# Reading an antibody interface one side chain at a time

The target is a Type I restriction modification DNA specificity domain-containing protein from Bacteroidota, or possibly one domain of it: MKIKTHQINKEYTGEYFFILSKGNNAGKPLAQPCANCFVLLADDARQKEDLFWLCFGLWQGGFFLPFLCGSVIPFIHLGDLRKIISQAGEKVAQKPEPFAQAVQLLNRLSAHQENIKAQLKLIQEAKRALMHKLLK

The starting binder is an antibody Fv with heavy and light chains: VH: EVQLVESGGGLVQPGGSLRLSCAASGFSFHMYNMNWVRQAPGKGLEWVGQIKSIPDSYTTHYAESVKGRFTISRDDSKNSLYLQMNSLKTEDTAVYYCARLITIGSYSDYWGQGTTVTVSS VL: DIVMTQTPLSLSVTPGQPASISCKSSQSLVNSDGINLLNWVLQKPGQSPQRLIYEASKRSSGVPDRFSGSGSGTDFTLKISRVEAEDVGVYYCMQSLELYTFGQGTKLEIK

Predicted complex (target, then binder):
Amino acid sequence: MKIKTHQINKEYTGEYFFILSKGNNAGKPLAQPCANCFVLLADDARQKEDLFWLCFGLWQGGFFLPFLCGSVIPFIHLGDLRKIISQAGEKVAQKPEPFAQAVQLLNRLSAHQENIKAQLKLIQEAKRALMHKLLK
Amino acid sequence: EVQLVESGGGLVQPGGSLRLSCAASGFSFHMYNMNWVRQAPGKGLEWVGQIKSIPDSYTTHYAESVKGRFTISRDDSKNSLYLQMNSLKTEDTAVYYCARLITIGSYSDYWGQGTTVTVSS
Amino acid sequence: DIVMTQTPLSLSVTPGQPASISCKSSQSLVNSDGINLLNWVLQKPGQSPQRLIYEASKRSSGVPDRFSGSGSGTDFTLKISRVEAEDVGVYYCMQSLELYTFGQGTKLEIK
């Protein structure tokens, strides 16, 4: 695999995805490019799949946070990103079954998180509606 | 290779409900935002809504014409996209497509064959 | 919401003659990178829609060079230098800056 800074209007062939380089969500994997992203060039579709989930898990687990730089808008250096992904990739390669199980759990947890957010929004709307009705 | 197959269309009365499904294959479905687009008889294409992929926490967006009545969901473990349609109106009569649409760049869009929804009393 | 307005809604063109379709958006389609997120989509009879032009002026792979897109901001044009029989269908402009919105469509027919 290779990870490079994405250049505006650059197009790629083969298997790839993008990684956000800037903001508190630096390290977030993306299907489409943006102004502030890296591109990960995978050797094949299997590697793209595995690296996407690895990057997602590292981001969700906060593994990029200690490496964020900048005083106003945080960012992550390409070199640090490469190192974190490469080192984690070596460790999960020794644990393919546990990693596959963790990916499935992360997927389910993300779906549950959205359900909880939707419930919180409904509760907030109900509280607001109650007071609007009372004070009409 | 890339395939999107809609199902669940049919005839329903105004005020009724219907659930559409879209089966995806040939790509890593969980990575992509997915869309519903409809086309009323003899009319143009109308975007209905989108559900984001897992990095964007599956957030949903809707056209004003369907907001509050339609709900988009996905099940990445089944490579499936869904459209729950409630409080249907005659103006919801259309062919409904699921689609993987690109926002920027030269990448390919993929569309299903469509499923027909008829809302008639 | 971004409104997309196409003109004309119908064209009847003699083979070999040029055609031009206009698209106007209710607000600028330029993103933070200076890219115009305006697309032209063709739906041929009995086929799925096909993106012809992306980023206002770039042709998708396999699209003949007789198709050209131009414009920026709120005003965009699709031109076909020499219309051929296989160009028959409905042409949509589509913004992709904020989700998606299609224009009404322009039906192209051969005389």
């Amino acid at each position: 695999m290779k990870i490079k800074t994405h250049q505006i209007n650059k197009e790629y062939t083969g298997e790839y995805f993008f990684i956000l380089s800037k903001g508190n969500n630096a390290g977030k994997p993306l299907a489409q490019p943006c102004a502030n992203c890296f591109v990960l060039l995978a050797d094949d579709a299997r590697q793209k799949e595995d690296l996407f989930w690895l990057c997602f898990g590292l981001w969700q687990g906060g593994f990029f946070l200690p490496f964020l730089c900048g005083s106003v808008i945080p960012f992550i250096h390409l070199g640090d990103l490469r190192k974190i992904i490469s080192q984690a990739g070596e460790k999960v390669a020794q644990k393919p079954e546990p990693f596959a199980q963790a990916v499935q759990l992360l997927n389910r947890l993300s779906a549950h998180q959205e359900n909880i957010k939707a419930q919180l929004k409904l509760i907030q709307e109900a509280k607001r509606a109650l007071m609007h009705k009372l004070l009409k | 290779e890339v395939q999107l197959v809609e199902s669940g269309g049919g005839l329903v009365q105004p005020g009724g409900s219907l659930r559409l499904s879209c089966a995806a294959s040939g790509f890593s479905f969980h990575m992509y935002n997915m869309n519903w687009v409809r086309q009323a008889p003899g009319k143009g294409l109308e975007w209905v809504g989108q559900i984001k992929s897992i990095p964007d926490s599956y957030t949903t967006h809707y056209a004003e014409s369907v907001k509050g009545r339609f709900t988009i969901s996905r099940d990445d473990s089944k490579n499936s996209l869904y459209l729950q349609m409630n409080s249907l109106k005659t103006e919801d009569t259309a062919v409904y497509y699921c689609a993987r649409l690109i926002t920027i760049g030269s990448y390919s869009d993929y569309w299903g064959q469509g499923t027909t929804v008829t809302v008639s009393s | 919401d971004i409104v997309m307005t196409q003109t004309p809604l119908s064209l009847s063109v003699t083979p070999g003659q040029p055609a031009s379709i206009s698209c106007k958006s209710s607000q600028s389609l330029v993103n933070s990178d200076g890219i115009n997120l305006l697309n032209w989509v063709l739906q041929k009879p009995g086929q799925s829609p096909q993106r012809l032009i992306y980023e206002a002026s770039k042709r998708s792979s396999g699209v003949p060079d007789r198709f050209s897109g131009s414009g920026s901001g709120t005003d965009f044009t699709l031109k076909i230098s020499r219309v051929e029989a296989e160009d028959v269908g409905v042409y949509y402009c589509m913004q992709s800056l904020e989700l998606y919105t299609f224009g009404q469509g322009t039906k192209l027919e051969i005389k």

The site includes a helical surface bearing target Phe52, Trp53 and Phe56, with Lys48 and Glu49 nearby, and another helical stretch running from Asn107 to Lys117. Target strands supply Tyr16, Phe17 and Lys28, and loops add Ile8, Glu11 and Ala31 through Ala35.

Binder residues are labelled heavy or light and numbered sequentially along each chain. All structures and shifts in binding here are computed, with none measured in an experiment. Each step makes one change to the current lead, the best design so far.

## Step 1: Heavy Y58W

Heavy Tyr58, in CDR-H2, hydrogen-bonds to target Asn107 and rests against Ala111. How does tryptophan here rank against the starting design?

Prediction: Far above it, and this variant becomes the current lead.

Heavy Trp58 gives up the hydrogen bond and lies across target Ser110, Ala111 and Glu114. Its broader ring probably gains by covering more of the helix. Elsewhere, heavy Tyr32 picks up a hydrogen bond to target Lys48.

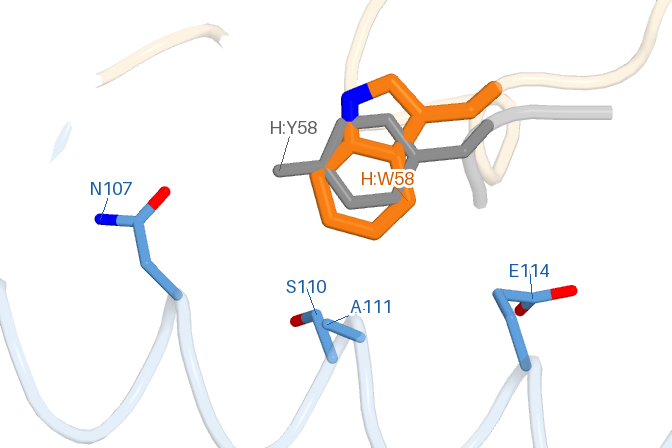
Heavy Y58W, with the old side chain gray, the new one orange, and target Asn107, Ser110, Ala111 and Glu114 blue. Only one of the repeated predictions is pictured each time, with dashes for its possible hydrogen bonds; the text follows the consensus of the predictions, so the two can differ.

## Step 2: Heavy D56R

Heavy Asp56, also in CDR-H2, forms a salt bridge with target Lys28. Which way does binding move with arginine?

Prediction: Sharply downward, so aspartate stays.

The variant cannot be placed reliably on the target. A likely cause is that a long, positive side chain beside a lysine turns attraction into repulsion.

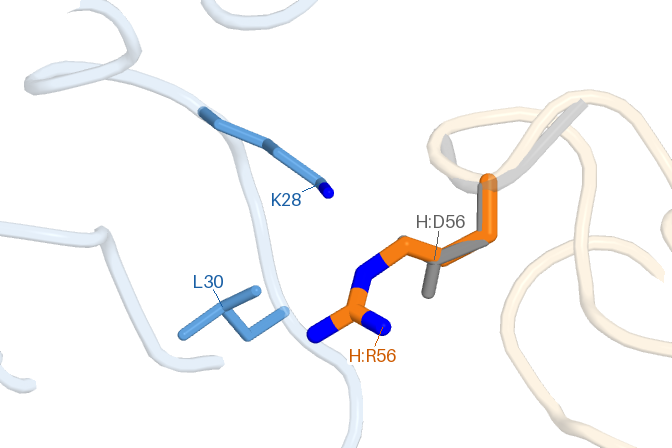
Heavy D56R laid onto the earlier design's pose, with target Lys28 and Leu30.

## Step 3: Light D33E

Light Asp33, in CDR-L1, touches target Ile8 and Ala35. Would the longer glutamate be a setback?

Prediction: No, more like standing still. The current lead is unchanged.

Glutamate keeps both contacts and adds a hydrogen bond to the backbone of target Ala35. That bond may do little more than replace one with water.

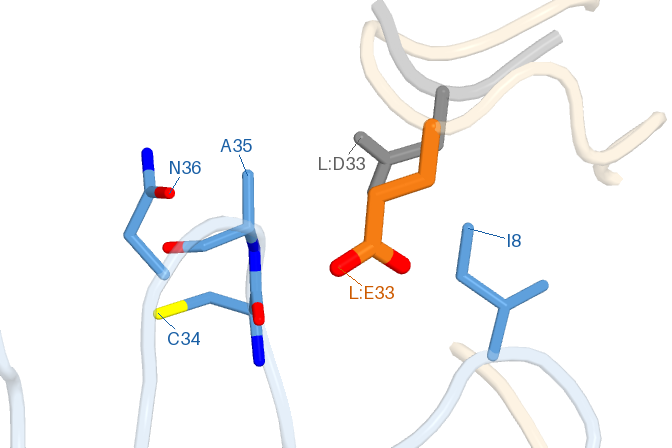
Light D33E beside target Ile8 and Ala35.

## Step 4: Heavy T103I

Heavy Thr103, in CDR-H3, hydrogen-bonds to target Gln32 through both backbone and side chain. Is isoleucine beneficial, detrimental or neutral?

Prediction: Neutral, and the change is not kept.

The backbone bond survives, while packing against target Gln32 replaces the hydroxyl's bond, apparently an even trade. Heavy Tyr32 also loses its bond to target Lys48.

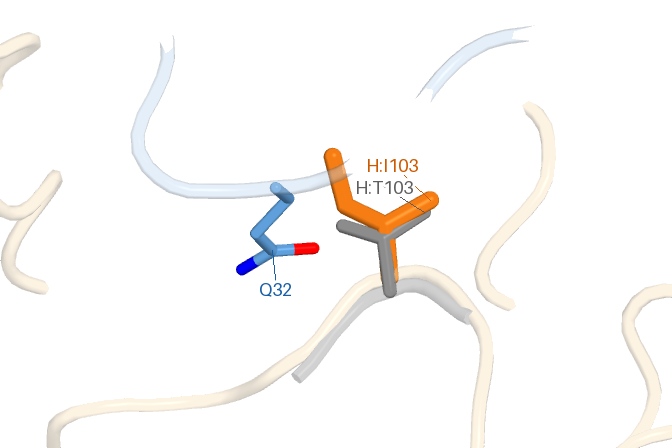
Heavy T103I beside target Gln32.

## Step 5: Heavy W58S

Heavy Trp58 covers target Ser110, Ala111 and Glu114. What does shrinking it to serine do to binding?

Prediction: It erodes binding badly. Tryptophan stays.

Serine makes no lasting contact, which suggests that this position needs bulk to reach the helix. Heavy Ile54 also loses target Phe52, and heavy Thr103 loses its side-chain bond to Gln32.

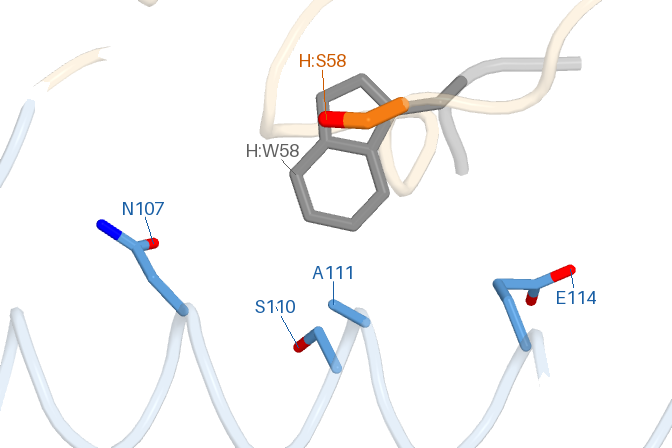
Heavy W58S with target Asn107, Ser110, Ala111 and Glu114.

## Step 6: Heavy L101H

Heavy Leu101, in CDR-H3, makes a backbone hydrogen bond to target Gln32. Where does a histidine variant rank against the current lead?

Prediction: Far below it, so leucine remains.

Histidine still bonds to target Gln32, and the backbone of heavy Ile102 joins in. However, heavy Thr103 loses both its bonds to that residue, and heavy Tyr107 leaves target Tyr16. Leucine may be holding the loop in shape.

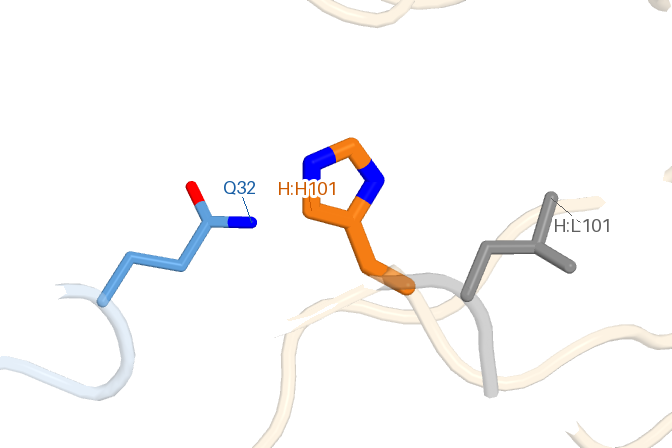
Heavy L101H beside target Gln32.

## Step 7: Heavy G105A

Heavy Gly105, in CDR-H3, has no persistent contact with the target. Does alanine move binding up or down?

Prediction: Neither way, and glycine is retained.

Alanine does not engage the target either. The loop seems to have room for a methyl group but no use for it.

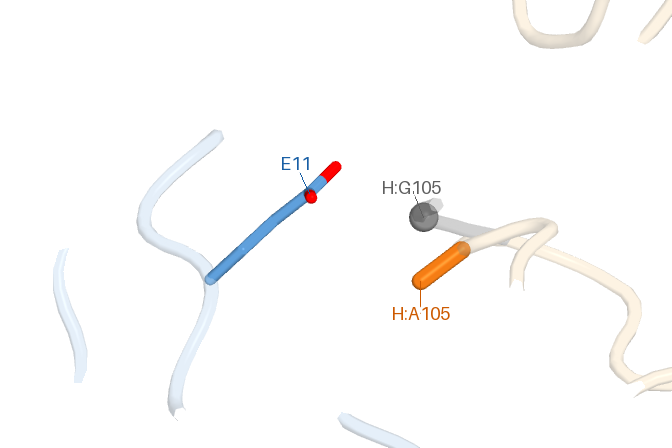
Heavy G105A with target Glu11.

## Step 8: Heavy I102V

Heavy Ile102, in CDR-H3, only grazes target Gln32. Would trimming it to valine lose ground?

Prediction: No, binding stays about where it is. Isoleucine stays too.

Valine brushes the same residue just as lightly, so the missing carbon probably contributes little.

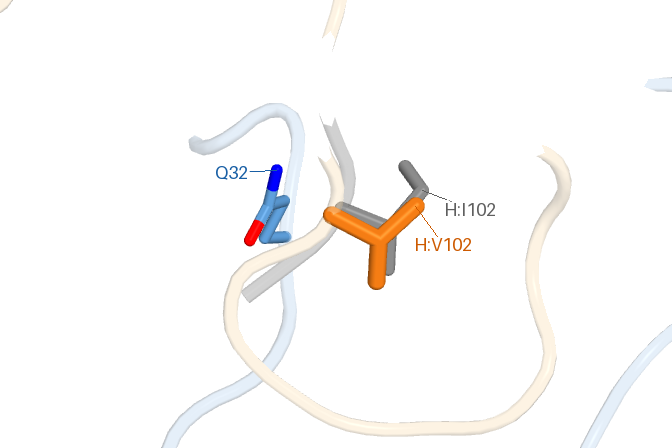
Heavy I102V beside target Gln32.

## Step 9: Heavy H30F

Heavy His30, in CDR-H1, hydrogen-bonds to target Glu49 and Trp53 and leans on Phe52 and Trp53. Which label fits phenylalanine: beneficial, detrimental or neutral?

Prediction: Beneficial. The current lead now carries heavy H30F and Y58W.

Both hydrogen bonds go, and the new ring nestles against target Glu49, Phe52 and Trp53. A nonpolar ring plausibly suits this aromatic patch, being cheaper to take out of water. Other shifts may also matter: heavy Tyr107 gains a bond to the backbone of target Ala31, while heavy Ile54 and Pro55 lose target Phe52 and Pro29, respectively.

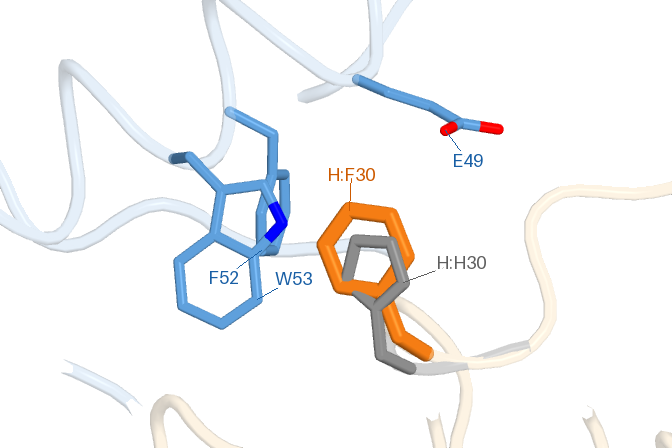
Heavy H30F with target Glu49, Phe52 and Trp53.

## Step 10: Heavy I54F

Heavy Ile54, in CDR-H2, sits against target Trp53, Phe56 and Ser110. How does phenylalanine here affect binding?

Prediction: It weakens binding greatly, and the change is dropped.

The ring touches target Phe52, Trp53 and Phe56 but loses Ser110, and neighbouring heavy Pro55 comes away from target Lys28. Despite the aromatic surroundings, the space seems shaped for a smaller, branched side chain.

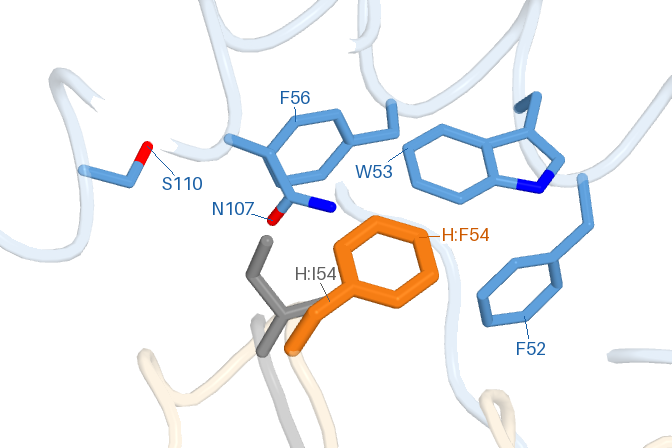
Heavy I54F with target Phe52, Trp53, Phe56 and Ser110.

## Step 11: Light D33Y

In the current lead, light Asp33 touches target Ala35 and hydrogen-bonds to its backbone. How does a tyrosine variant rank?

Prediction: Level with the current lead, which keeps aspartate.

Tyrosine holds the contact without the bond. Light Ile35 gains target Ile8, while heavy Tyr32 loses target Ala31. With aspartate, glutamate and tyrosine faring alike, neither charge nor size appears critical here.

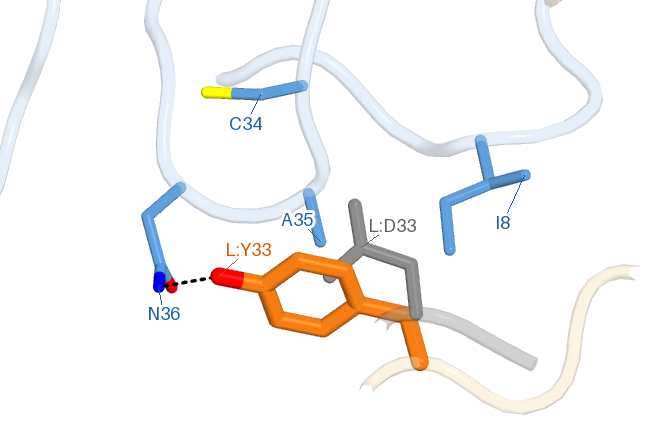
Light D33Y with target Ile8, Cys34 and Ala35.

## Step 12: Heavy M31I

Heavy Met31, in CDR-H1, lies among target Phe17, Lys48 and Phe52. In which direction, if any, does isoleucine take binding?

Prediction: Steeply downward. Methionine is kept.

No dependable bound structure emerges, so there are no new contacts to read. Methionine's slender, flexible chain may fit where isoleucine, shorter and branched near the backbone, cannot.

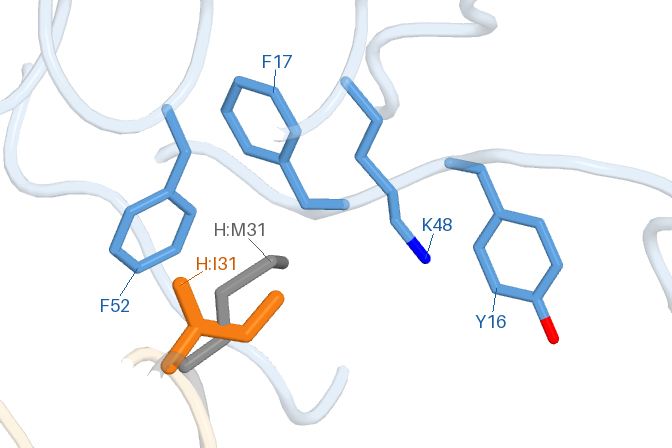
Heavy M31I laid onto the earlier design's pose, with target Phe17, Lys48 and Phe52.

## Step 13: Heavy N33L

Heavy Asn33, in CDR-H1, makes no sustained contact with the target. Would leucine be a move backward?

Prediction: No, a move forward. Heavy N33L joins the current lead.

Leucine has no stable target contact either, so direct contacts do not explain the gain. It may help settle the surrounding loops: heavy Pro55 regains target Pro29, and heavy Ser106 forms a backbone hydrogen bond to target Tyr16.

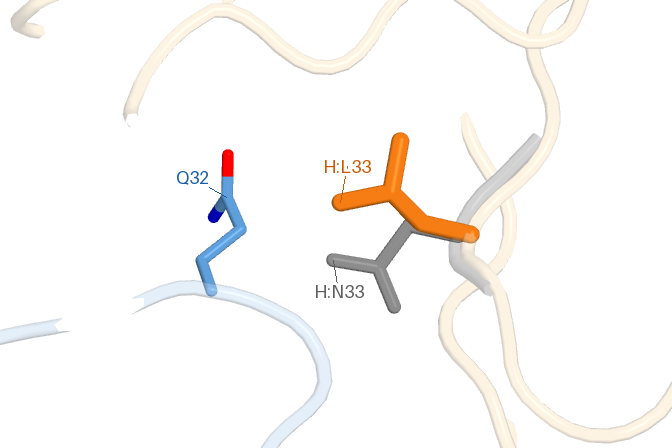
Heavy N33L with target Gln32.

## Step 14: Heavy S28H

Heavy Ser28, in CDR-H1, touches target Glu49 and hydrogen-bonds to it. Does histidine count as beneficial, detrimental or neutral?

Prediction: Strongly detrimental, so serine stays.

Histidine reaches target Ala45, Lys48 and Glu49 but loses the hydrogen bond, and heavy Ser106 loses its bond to target Tyr16. Wider contact apparently cannot replace a small, well-placed hydroxyl.

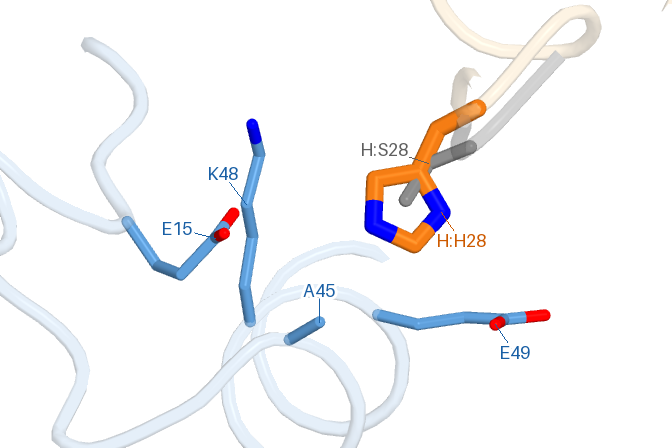
Heavy S28H with target Ala45, Lys48 and Glu49.

## Step 15: Heavy W58Y

Heavy Trp58 now rests on target Ser110 and Ala111. With heavy H30F and N33L in place, what does restoring tyrosine do?

Prediction: It cuts binding sharply. Tryptophan is retained.

Tyrosine recovers the hydrogen bond to target Asn107 but loses the packing, and heavy Pro55 slips off target Pro29. Tryptophan outranks both tyrosine and serine, which points to helix coverage as the thing that matters here.

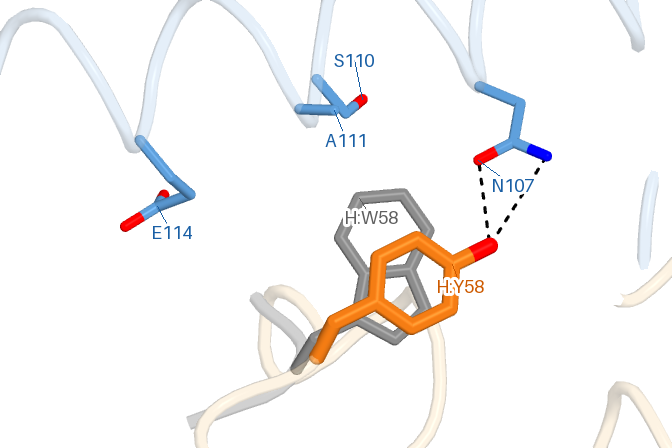
Heavy W58Y with target Asn107, Ser110, Ala111 and Glu114.

## Step 16: Heavy S28F

Heavy Ser28 still holds its hydrogen bond to target Glu49. Where does phenylalanine place the design relative to the current lead?

Prediction: Far below it, and the change is set aside.

How this variant would sit on the target is uncertain. Phenylalanine's side chain cannot donate the bond and, like histidine, may be too bulky.

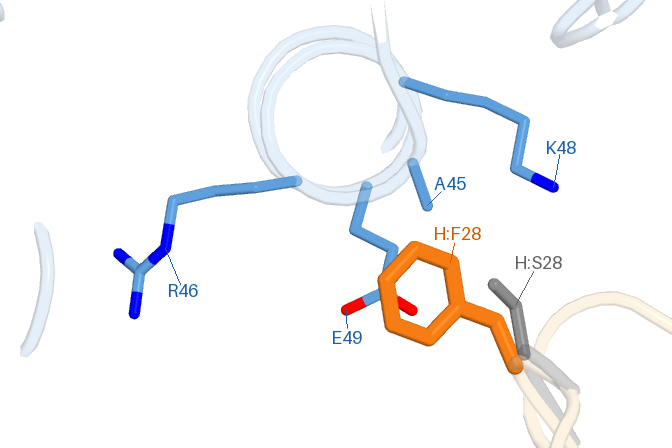
Heavy S28F laid onto the earlier design's pose, with target Ala45, Lys48 and Glu49.

## The best design

The variant from step 13 ranks highest, carrying heavy H30F, N33L and Y58W, and is predicted to bind far better than the start, with a confidently modelled interface.

Its sequence is: VH: EVQLVESGGGLVQPGGSLRLSCAASGFSFFMYLMNWVRQAPGKGLEWVGQIKSIPDSWTTHYAESVKGRFTISRDDSKNSLYLQMNSLKTEDTAVYYCARLITIGSYSDYWGQGTTVTVSS VL: DIVMTQTPLSLSVTPGQPASISCKSSQSLVNSDGINLLNWVLQKPGQSPQRLIYEASKRSSGVPDRFSGSGSGTDFTLKISRVEAEDVGVYYCMQSLELYTFGQGTKLEIK

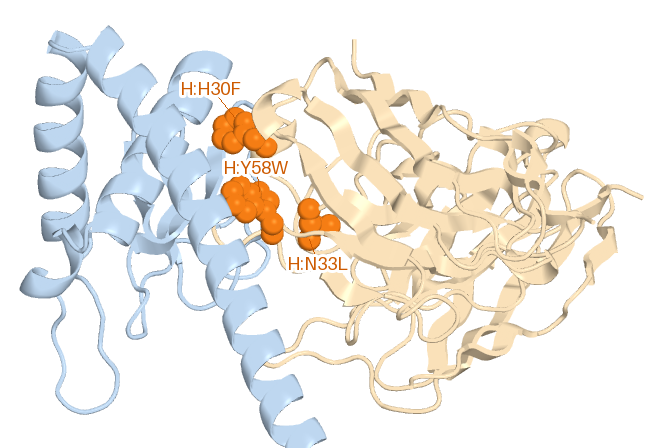
The final complex, with the target pale blue, the binder pale orange, and side chains that differ from the start as orange spheres.

## What this target wants from a binder

The predictions favor an interface carried mainly by the heavy chain, with tryptophan at heavy 58 covering target Ser110 and Ala111, and phenylalanine at heavy 30 against target Phe52 and Trp53. Hydrophobic shape appears to matter too: flexible methionine is preferred at heavy 31 and compact isoleucine at heavy 54.

They also favor two polar pairings, small heavy Ser28 with target Glu49 and acidic heavy Asp56 with target Lys28. Leucines at heavy 33 and 101 are preferred, perhaps as loop supports. Light 33 and heavy 102, 103 and 105 tolerate the changes tried, without predicted gain.

The changes to avoid, all on the heavy chain, are rings at 28 or 54, isoleucine at 31, arginine at 56, smaller side chains at 58 and histidine at 101.